The target is a metalloendopeptidase from Anthoathecata.

Target sequence: MRKFVLVCMCIVFQTSKALPAKKMVVEGDILVTKNVAEFMVGSGRKRKAMKGDIMQWEGGIIPYSISSDIEPQVRQIIDNSFKVYELKTCLKFVPAKTTDSDYIHFIKDKGCYSAIGRQGGEQVISIGDGCQTQMHVLHELMHGIGFFHEQSRFDRELYVNILWWNIADDAFKNFASYDHGKLDTLGAPYDKHSILHYNNKAFSKYGDNTIESIDNPEEELGGESLSDIDIQQINKLYNCNL

Starting binder sequence: MDAEILLEARRALMRRRGYKIDPDNSVRYDPEEEEFIITINGREYIIESSNPFDAYAAFELILDIAKNE

Co-folded model of the target and the binder:
Amino acid sequence: MRKFVLVCMCIVFQTSKALPAKKMVVEGDILVTKNVAEFMVGSGRKRKAMKGDIMQWEGGIIPYSISSDIEPQVRQIIDNSFKVYELKTCLKFVPAKTTDSDYIHFIKDKGCYSAIGRQGGEQVISIGDGCQTQMHVLHELMHGIGFFHEQSRFDRELYVNILWWNIADDAFKNFASYDHGKLDTLGAPYDKHSILHYNNKAFSKYGDNTIESIDNPEEELGGESLSDIDIQQINKLYNCNL
Amino acid sequence: MDAEILLEARRALMRRRGYKIDPDNSVRYDPEEEEFIITINGREYIIESSNPFDAYAAFELILDIAKNE
């Protein structure tokens, strides 16, 4: 009754041909790099395994470039999304210079995806068909600055119920929980309305809810903009309010 | 929880998906530590949960990551 499927967002090409084994997307939009994988396969809350940690952008300054394939309308959405982060946090998005080794390159690929935090070198954020809204860009940017999905926190079971029977056959892995590294030490409360929280129907087999608030099953989960807690976490992680 | 029952439920679900189950890949429950132990390709992974669905989600994620390496 539970299931397993290919995550189509791991595929760079539109064909059914298998992509190189090095590119994998899970949870719909998280690009699994080597260091991201170490968090996802971690040994749990009781164990102190040696792990890498997420990498922050130095000084909160994020160099970027935008592929010529990105339509002008979408470029404007990206620019507006930078302004939201710059208004509410100490982060700055600057056009990459030739001397910048680490930067985000926005591309138009299949769907939306991002790695978690600074990866070293050029790293992509895809803003593709079906996800070219400000909400999606704000969401992917929050991954790119270092945050996992909210419902993959170890403490999620105190706040939400996973309705495993309603999850699509290939999507159980998208509901794993794992260690978020130093993010777990920020002390932020679980945020059912984080821009990084799934909505109630994420990966639904037939349109039924797959995740619900424990206290109020009718509550709409997720957010369309940065929540106050999203902003607080970013500012703690980047020391914006010292 | 009975680790054999969990293991059999997992095998049945994987076969329904058409996935070949490697006998060297396993899930078992340690009631003293209240955790699942997942073995994939000779490596052990600890899932600190008493919920078998958490263990199954982690198993599928770890298995996919291991295949991609």
């Amino acid at each position: 009754m539970r299931k397993f499927v290919l995550v189509c967002m791991c595929i760079v090409f539109q064909t059914s041909k298998a992509l190189p084994a090095k590119k994998m997307v899970v949870e719909g939009d998280i690009l699994v790099t080597k260091n991201v994988a170490e968090f996802m396969v971690g040994s749990g809350r009781k164990r102190k395994a040696m792990k890498g940690d997420i990498m922050q952008w130095e000084g909160g300054i994020i160099p970027y470039s935008i592929s010529s394939d990105i339509e002008p309308q979408v470029r404007q959405i990206i620019d507006n999304s930078f302004k939201v982060y710059e208004l509410k946090t100490c982060l700055k998005f600057v056009p990459a210079k030739t001397t910048d080794s680490d930067y985000i390159h926005f591309i138009k690929d299949k769907g939306c995806y991002s790695a978690i935090g600074r990866q070293g070198g050029e790293q992509v954020i895809s803003i593709g068909d079906g996800c070219q809204t400000q909400m999606h860009v704000l969401h992917e940017l929050m991954h790119g600055i270092g945050f996992f999905h909210e419902q993959s926190r170890f403490d999620r079971e105190l706040y939400v119920n996973i309705l495993w029977w309603n999850i699509a056959d290939d999507a159980f892995k998208n509901f794993a929980s794992y260690d978020h590294g130093k993010l777990d030490t920020l002390g932020a409360p679980y945020d059912k309305h984080s821009i990084l929280h799934y909505n109630n129907k994420a990966f639904s087999k037939y349109g039924d809810n797959t995740i619900e608030s424990i206290d109020n099953p009718e509550e709409e989960l997720g957010g369309e903009s940065l929540s106050d807690i999203d902003i607080q976490q970013i500012n703690k992680l980047y020391n914006c309010n010292l | 929880m009975d680790a054999e029952i969990l293991l059999e439920a997992r095998r049945a679900l994987m076969r329904r998906r058409g996935y070949k189950i490697d006998p060297d890949n396993s899930v078992r429950y340690d009631p003293e530590e209240e955790e699942f132990i997942i073995t994939i390709n000779g490596r052990e992974y600890i899932i600190e949960s008493s919920n078998p669905f958490d263990a199954y989600a982690a198993f599928e994620l770890i298995l996919d990551i291991a295949k991609n390496e």

All structures and binding outcomes described here come from calculation, not from experiment.

The first round makes the edit E35A, which is predicted to be neutral. E35, on the binder's second strand, only grazes target R47, and alanine has no lasting contact. The binder repositions and its R17 forms a salt bridge with target D170, without net benefit. The parent sequence is unchanged.

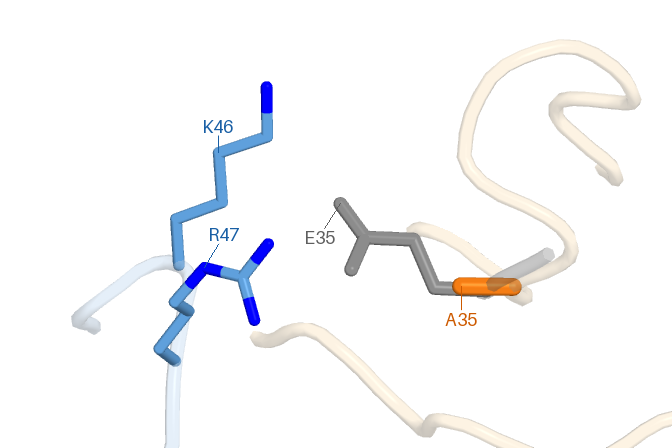
E35A near target K46 and R47, with the old side chain in gray, the new one in orange and target residues in blue. Dashes in these pictures mark polar contacts in a single prediction; the description keeps to bonds found in a majority of the models.

L61F is predicted to destabilize the complex severely and is discarded. L61, on the binder's second helix, rests against target V26, M40 and K173. With phenylalanine, the binder cannot be placed reliably, which suggests that a rigid ring fits this spot poorly.

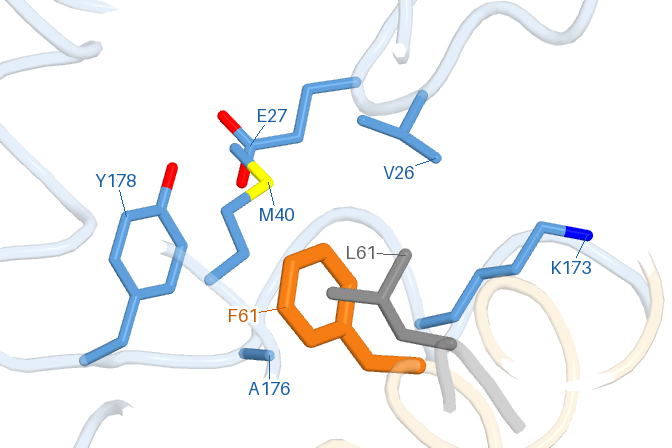
L61F with target V26, M40, K173 and A176.

For F53Y, the calculation shows no real preference, so the parent sequence stays. F53, also on the second helix, lies against target W164 and W165. Tyrosine keeps W164 and trades W165 for F172. Either ring apparently suits this aromatic patch.

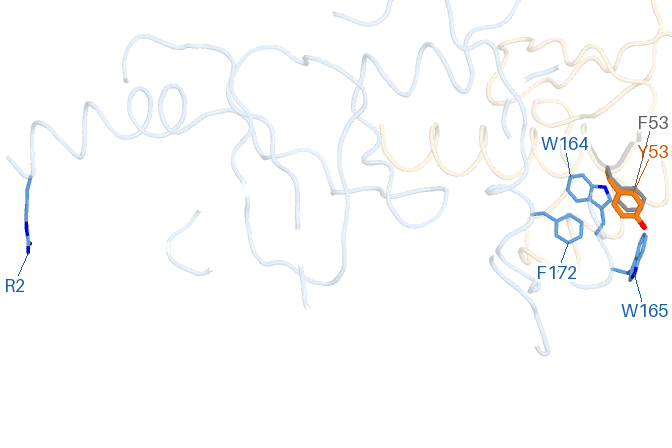
F53Y with target W164, W165 and F172.

E35M is predicted to be neutral and is not kept. Methionine settles against target R47, which glutamate only brushed, but binder Y56 loses target F172 and binder E48 loses target K46. With alanine and methionine both tolerated, position 35 seems to contribute little.

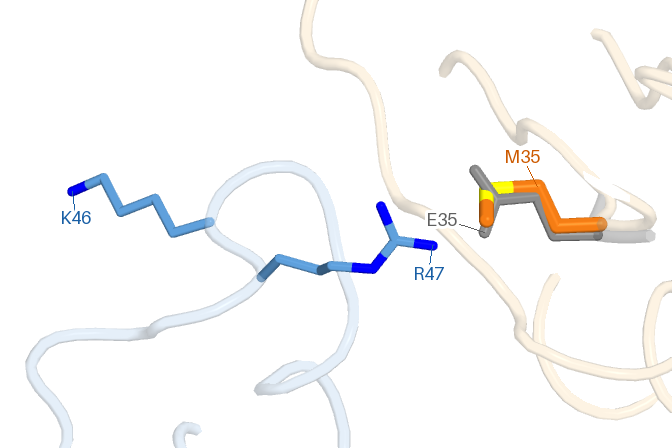
E35M beside target K46 and R47.

The combination R16I+E35R+A57V+I65V is strongly disfavored by the calculation and is dropped. No dependable binding mode emerges. In the parent sequence, A57 sits against target W164 and A176, while I65 covers target M24, V32, A37 and V41. Valine could crowd the first site and underfill the second, outweighing any relief from removing R16's positive charge near target K205. The individual effects cannot be separated.

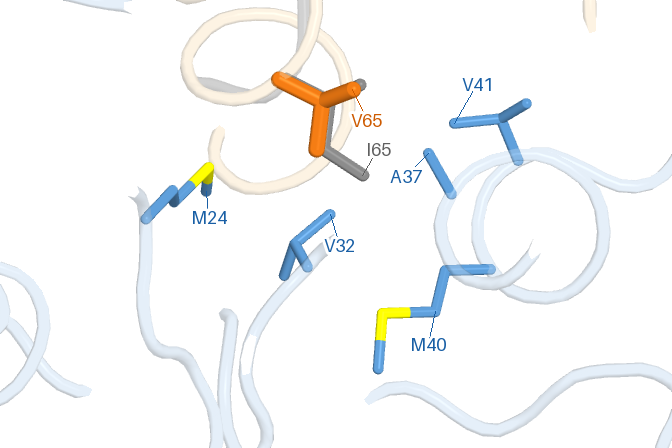
I65V laid onto the parent's pose, with target M24, V32, A37, M40 and V41.

E33A+Y56F+I62L+D64N is predicted to be highly deleterious, so the parent sequence stands. The variant's placement is uncertain. D64N removes the charge behind a salt bridge with target K173, I62L reshapes a contact with target V41, and Y56F alters the ring beside target F172. E33A changes a loop residue whose backbone hydrogen-bonds to target K46. Even conservative edits may add up to a large loss, though none is tested alone.

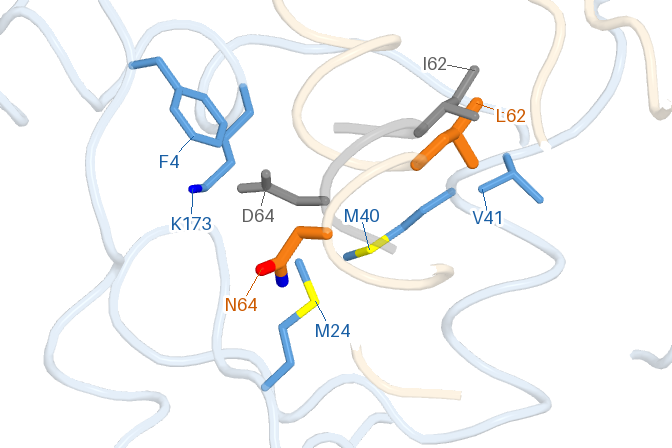
D64N and I62L laid onto the parent's pose, with target M24, M40, V41 and K173.

The calculation heavily disfavors L61T, which is discarded. Again, no trustworthy model of the complex results. Short, polar threonine probably cannot replace leucine's hydrophobic contact with target V26 and M40. Together with L61F, this suggests that the site is sensitive to both size and shape.

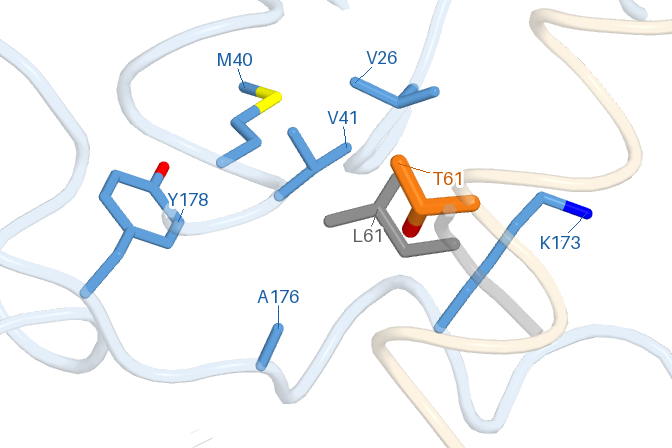
L61T with target V26, M40, K173 and A176.

E48A is predicted to leave stability about the same and is not adopted. E48, in a binder loop, lies along target G44, R45 and K46 and hydrogen-bonds to the backbone from R45 to R47. Alanine gives all this up, while the binder moves and its I65 reaches target M40. Those hydrogen bonds appear dispensable, perhaps because water can replace them.

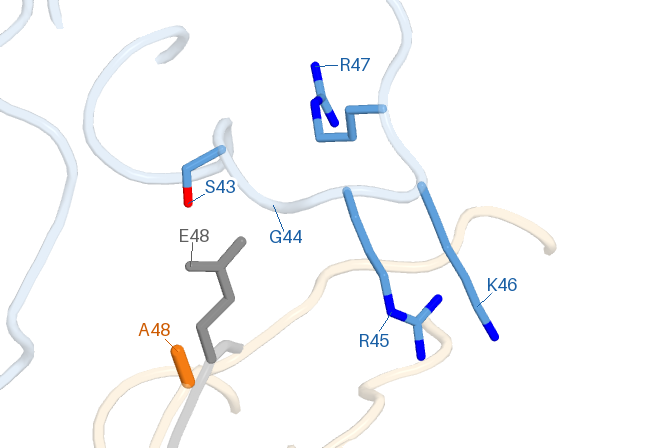
E48A beside the target segment from S43 to R47.

R17I+E35Q+N51V+N68W is predicted to destabilize the complex and is set aside. The first three edits replace residues with only marginal contacts. Tryptophan extends position 68 from target M24 to K22, V32 and T33, and hydrogen-bonds to the K22 backbone. However, the binder shifts, its L61 loses target K173, its I65 loses target M24, and its E69 approaches the like-charged target E38. The gains at the helix end may come at the expense of the central contacts.

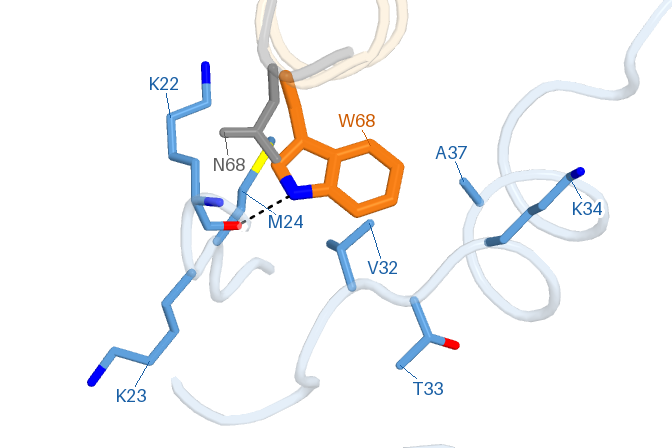
N68W with target K22, M24, V32 and T33.

A58N is predicted to stabilize the complex and becomes the parent sequence. Alanine, on the second helix, hardly reaches target A176, whereas asparagine hydrogen-bonds to the backbone of target S177. The binder also resettles: its R10 meets target F172, its N51 hydrogen-bonds to target E157, and its E48 pairs with target K48, although its L61 loses target M40. The benefit plausibly reflects both the new backbone bond and this adjustment.

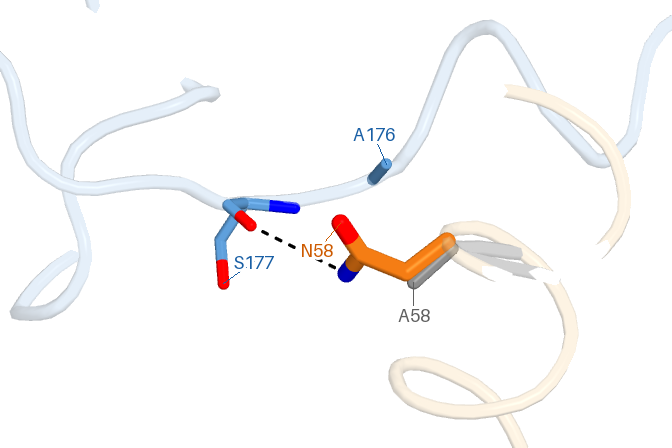
A58N beside target A176 and S177.

R10Y+E33D+A57K+E60W is predicted to destabilize the complex greatly and is not carried forward. The calculation finds no convincing arrangement. In the parent sequence, R10, A57 and E60 all contact target F172, and R10 also hydrogen-bonds to the target D169 backbone, while E33 has no lasting contact. A long, charged lysine seems ill suited to alanine's snug place by target W164 and A176, but the other edits may share responsibility.

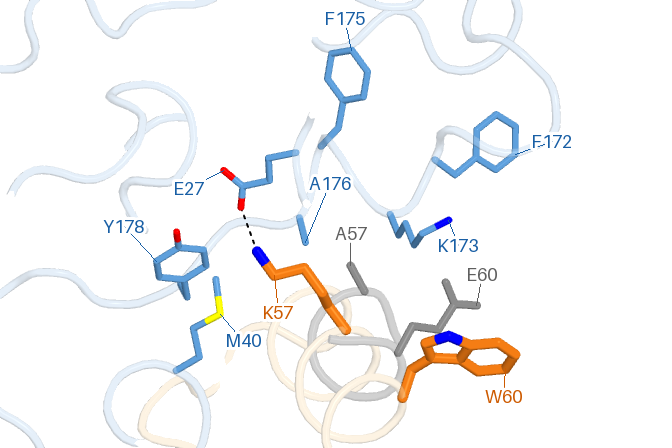
A57K and E60W with target F172, K173, F175 and A176.

L61Y is disfavored by the calculation, and leucine stays. In this parent sequence, L61 contacts only target V26. Tyrosine also reaches target E27, M40, K173, A176 and Y178 and hydrogen-bonds to E27, while binder N51 loses its bond to target E157. The broader contacts do not account for the outcome, although a poor fit for rings would agree with L61F.

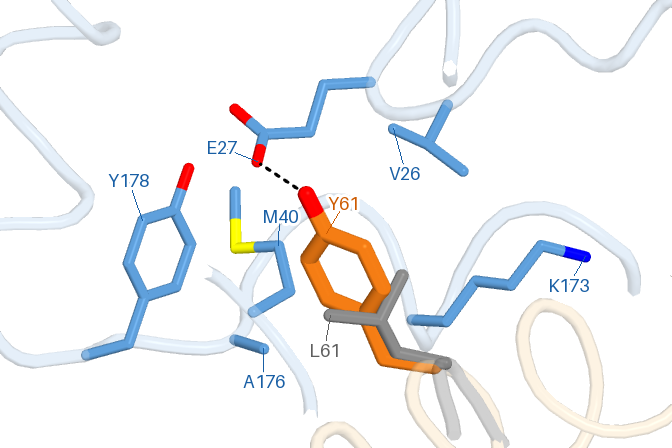
L61Y with target V26, E27, M40, K173, A176 and Y178.

The calculation favors N41D, making it the new parent sequence. Neither asparagine nor aspartate in this binder loop contacts the target consistently. Elsewhere, binder L6 gains target W164 and W165, binder F53 regains W165, and binder R17 loses a salt bridge with target D169. Any effect is presumably indirect, and the contacts do not reveal its cause.

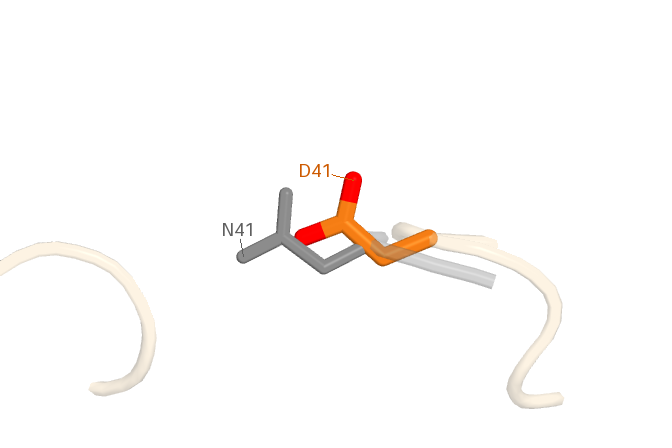
N41D, with no target residue close enough to be drawn.

I5E+E48P+D54A+E69F is predicted to be beneficial, and all four edits enter the parent sequence. Position 5 stays clear of the target, and proline at 48 keeps glutamate's contact with target F154. D54A retains target W164 but gives up a salt bridge with target R156 and hydrogen bonds to target S177. It also removes a negative charge near target E157. At the binder's tip, phenylalanine lies against target V32 and T33, where glutamate only skimmed target A21. Less repulsion and added hydrophobic contact could explain the gain, but the binder also moves, and no single edit can be credited.

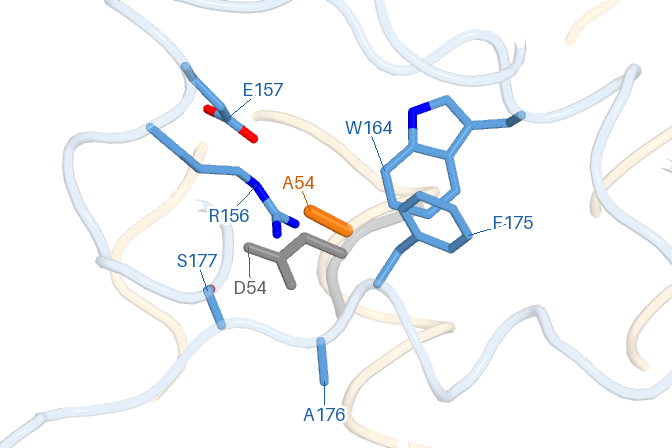
D54A with target R156, E157, W164 and S177.

L6V+R10L+K20E+N51T is predicted to be deleterious, leaving the parent sequence in place. On the binder's first helix, L6V loses target W164, and R10L loses both target F172 and the hydrogen bond to the target D169 backbone. Positions 20 and 51 had little or no contact to lose. Binder L13 also parts from target D169, so a loosened first helix is a plausible cause.

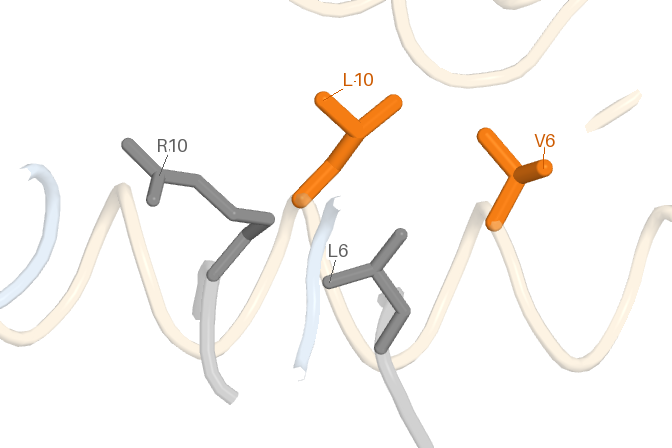
R10L and L6V, with the old binder laid onto the new pose and no target residue close enough to be drawn.

Y45S+P48F+N68D+F69L is disfavored by the calculation and is not retained. On the binder's third strand, serine abandons tyrosine's contact with target V41. Phenylalanine at 48 leaves target F154 and merely brushes target G44 and R45. At the binder's end, aspartate loses target M24, and leucine loses target V32 and T33. These peripheral contacts probably matter collectively.

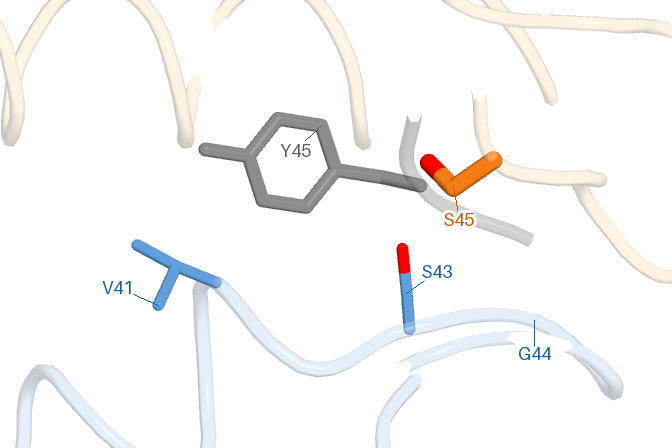
Y45S with target V41, S43 and G44.

The best design is A58N+N41D+I5E+E48P+D54A+E69F relative to the start. It is predicted to form a much more stable complex than the starting binder, and its interface is modelled with confidence.

Final binder sequence: MDAEELLEARRALMRRRGYKIDPDNSVRYDPEEEEFIITIDGREYIIPSSNPFAAYANFELILDIAKNF

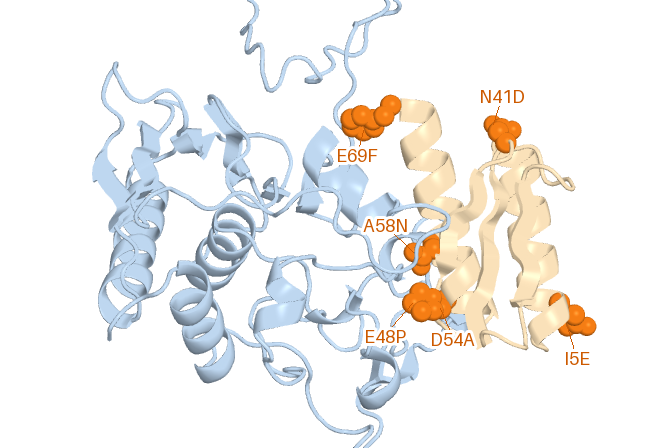
The whole final complex, with the target in pale blue, the binder in pale orange and side chains that differ from the start as orange spheres.

For this target, the predictions favor an interface built on the binder's second helix. One end presents an aromatic ring at 53 and alanines at 54 and 57 to the patch around target W164 and F172. Further along, L61, I62 and I65 supply aliphatic side chains to the surface formed by target M24, V26, A37, M40 and V41. Among polar contacts, the best single-edit evidence supports N58, which bonds to the target S177 backbone. Binder D64 keeps its salt bridge with target K173.

Around this core, the favored design holds binder L6 against target W164, R10 at target D169 and F172, Y45 against target V41, P48 at target F154, and F69 against target V32 and T33. These preferences rest on grouped edits and are less certain. Aspartate is favored at binder position 41 for unclear reasons, while position 35 is tolerant.

The predictions argue against aromatic rings or threonine at binder position 61 and, more tentatively, against enlarging A57 or trimming I65 and the peripheral contacts. Extra contacts alone do not make an edit favorable here: side chains that fit without disturbing the rest of the interface appear to matter more.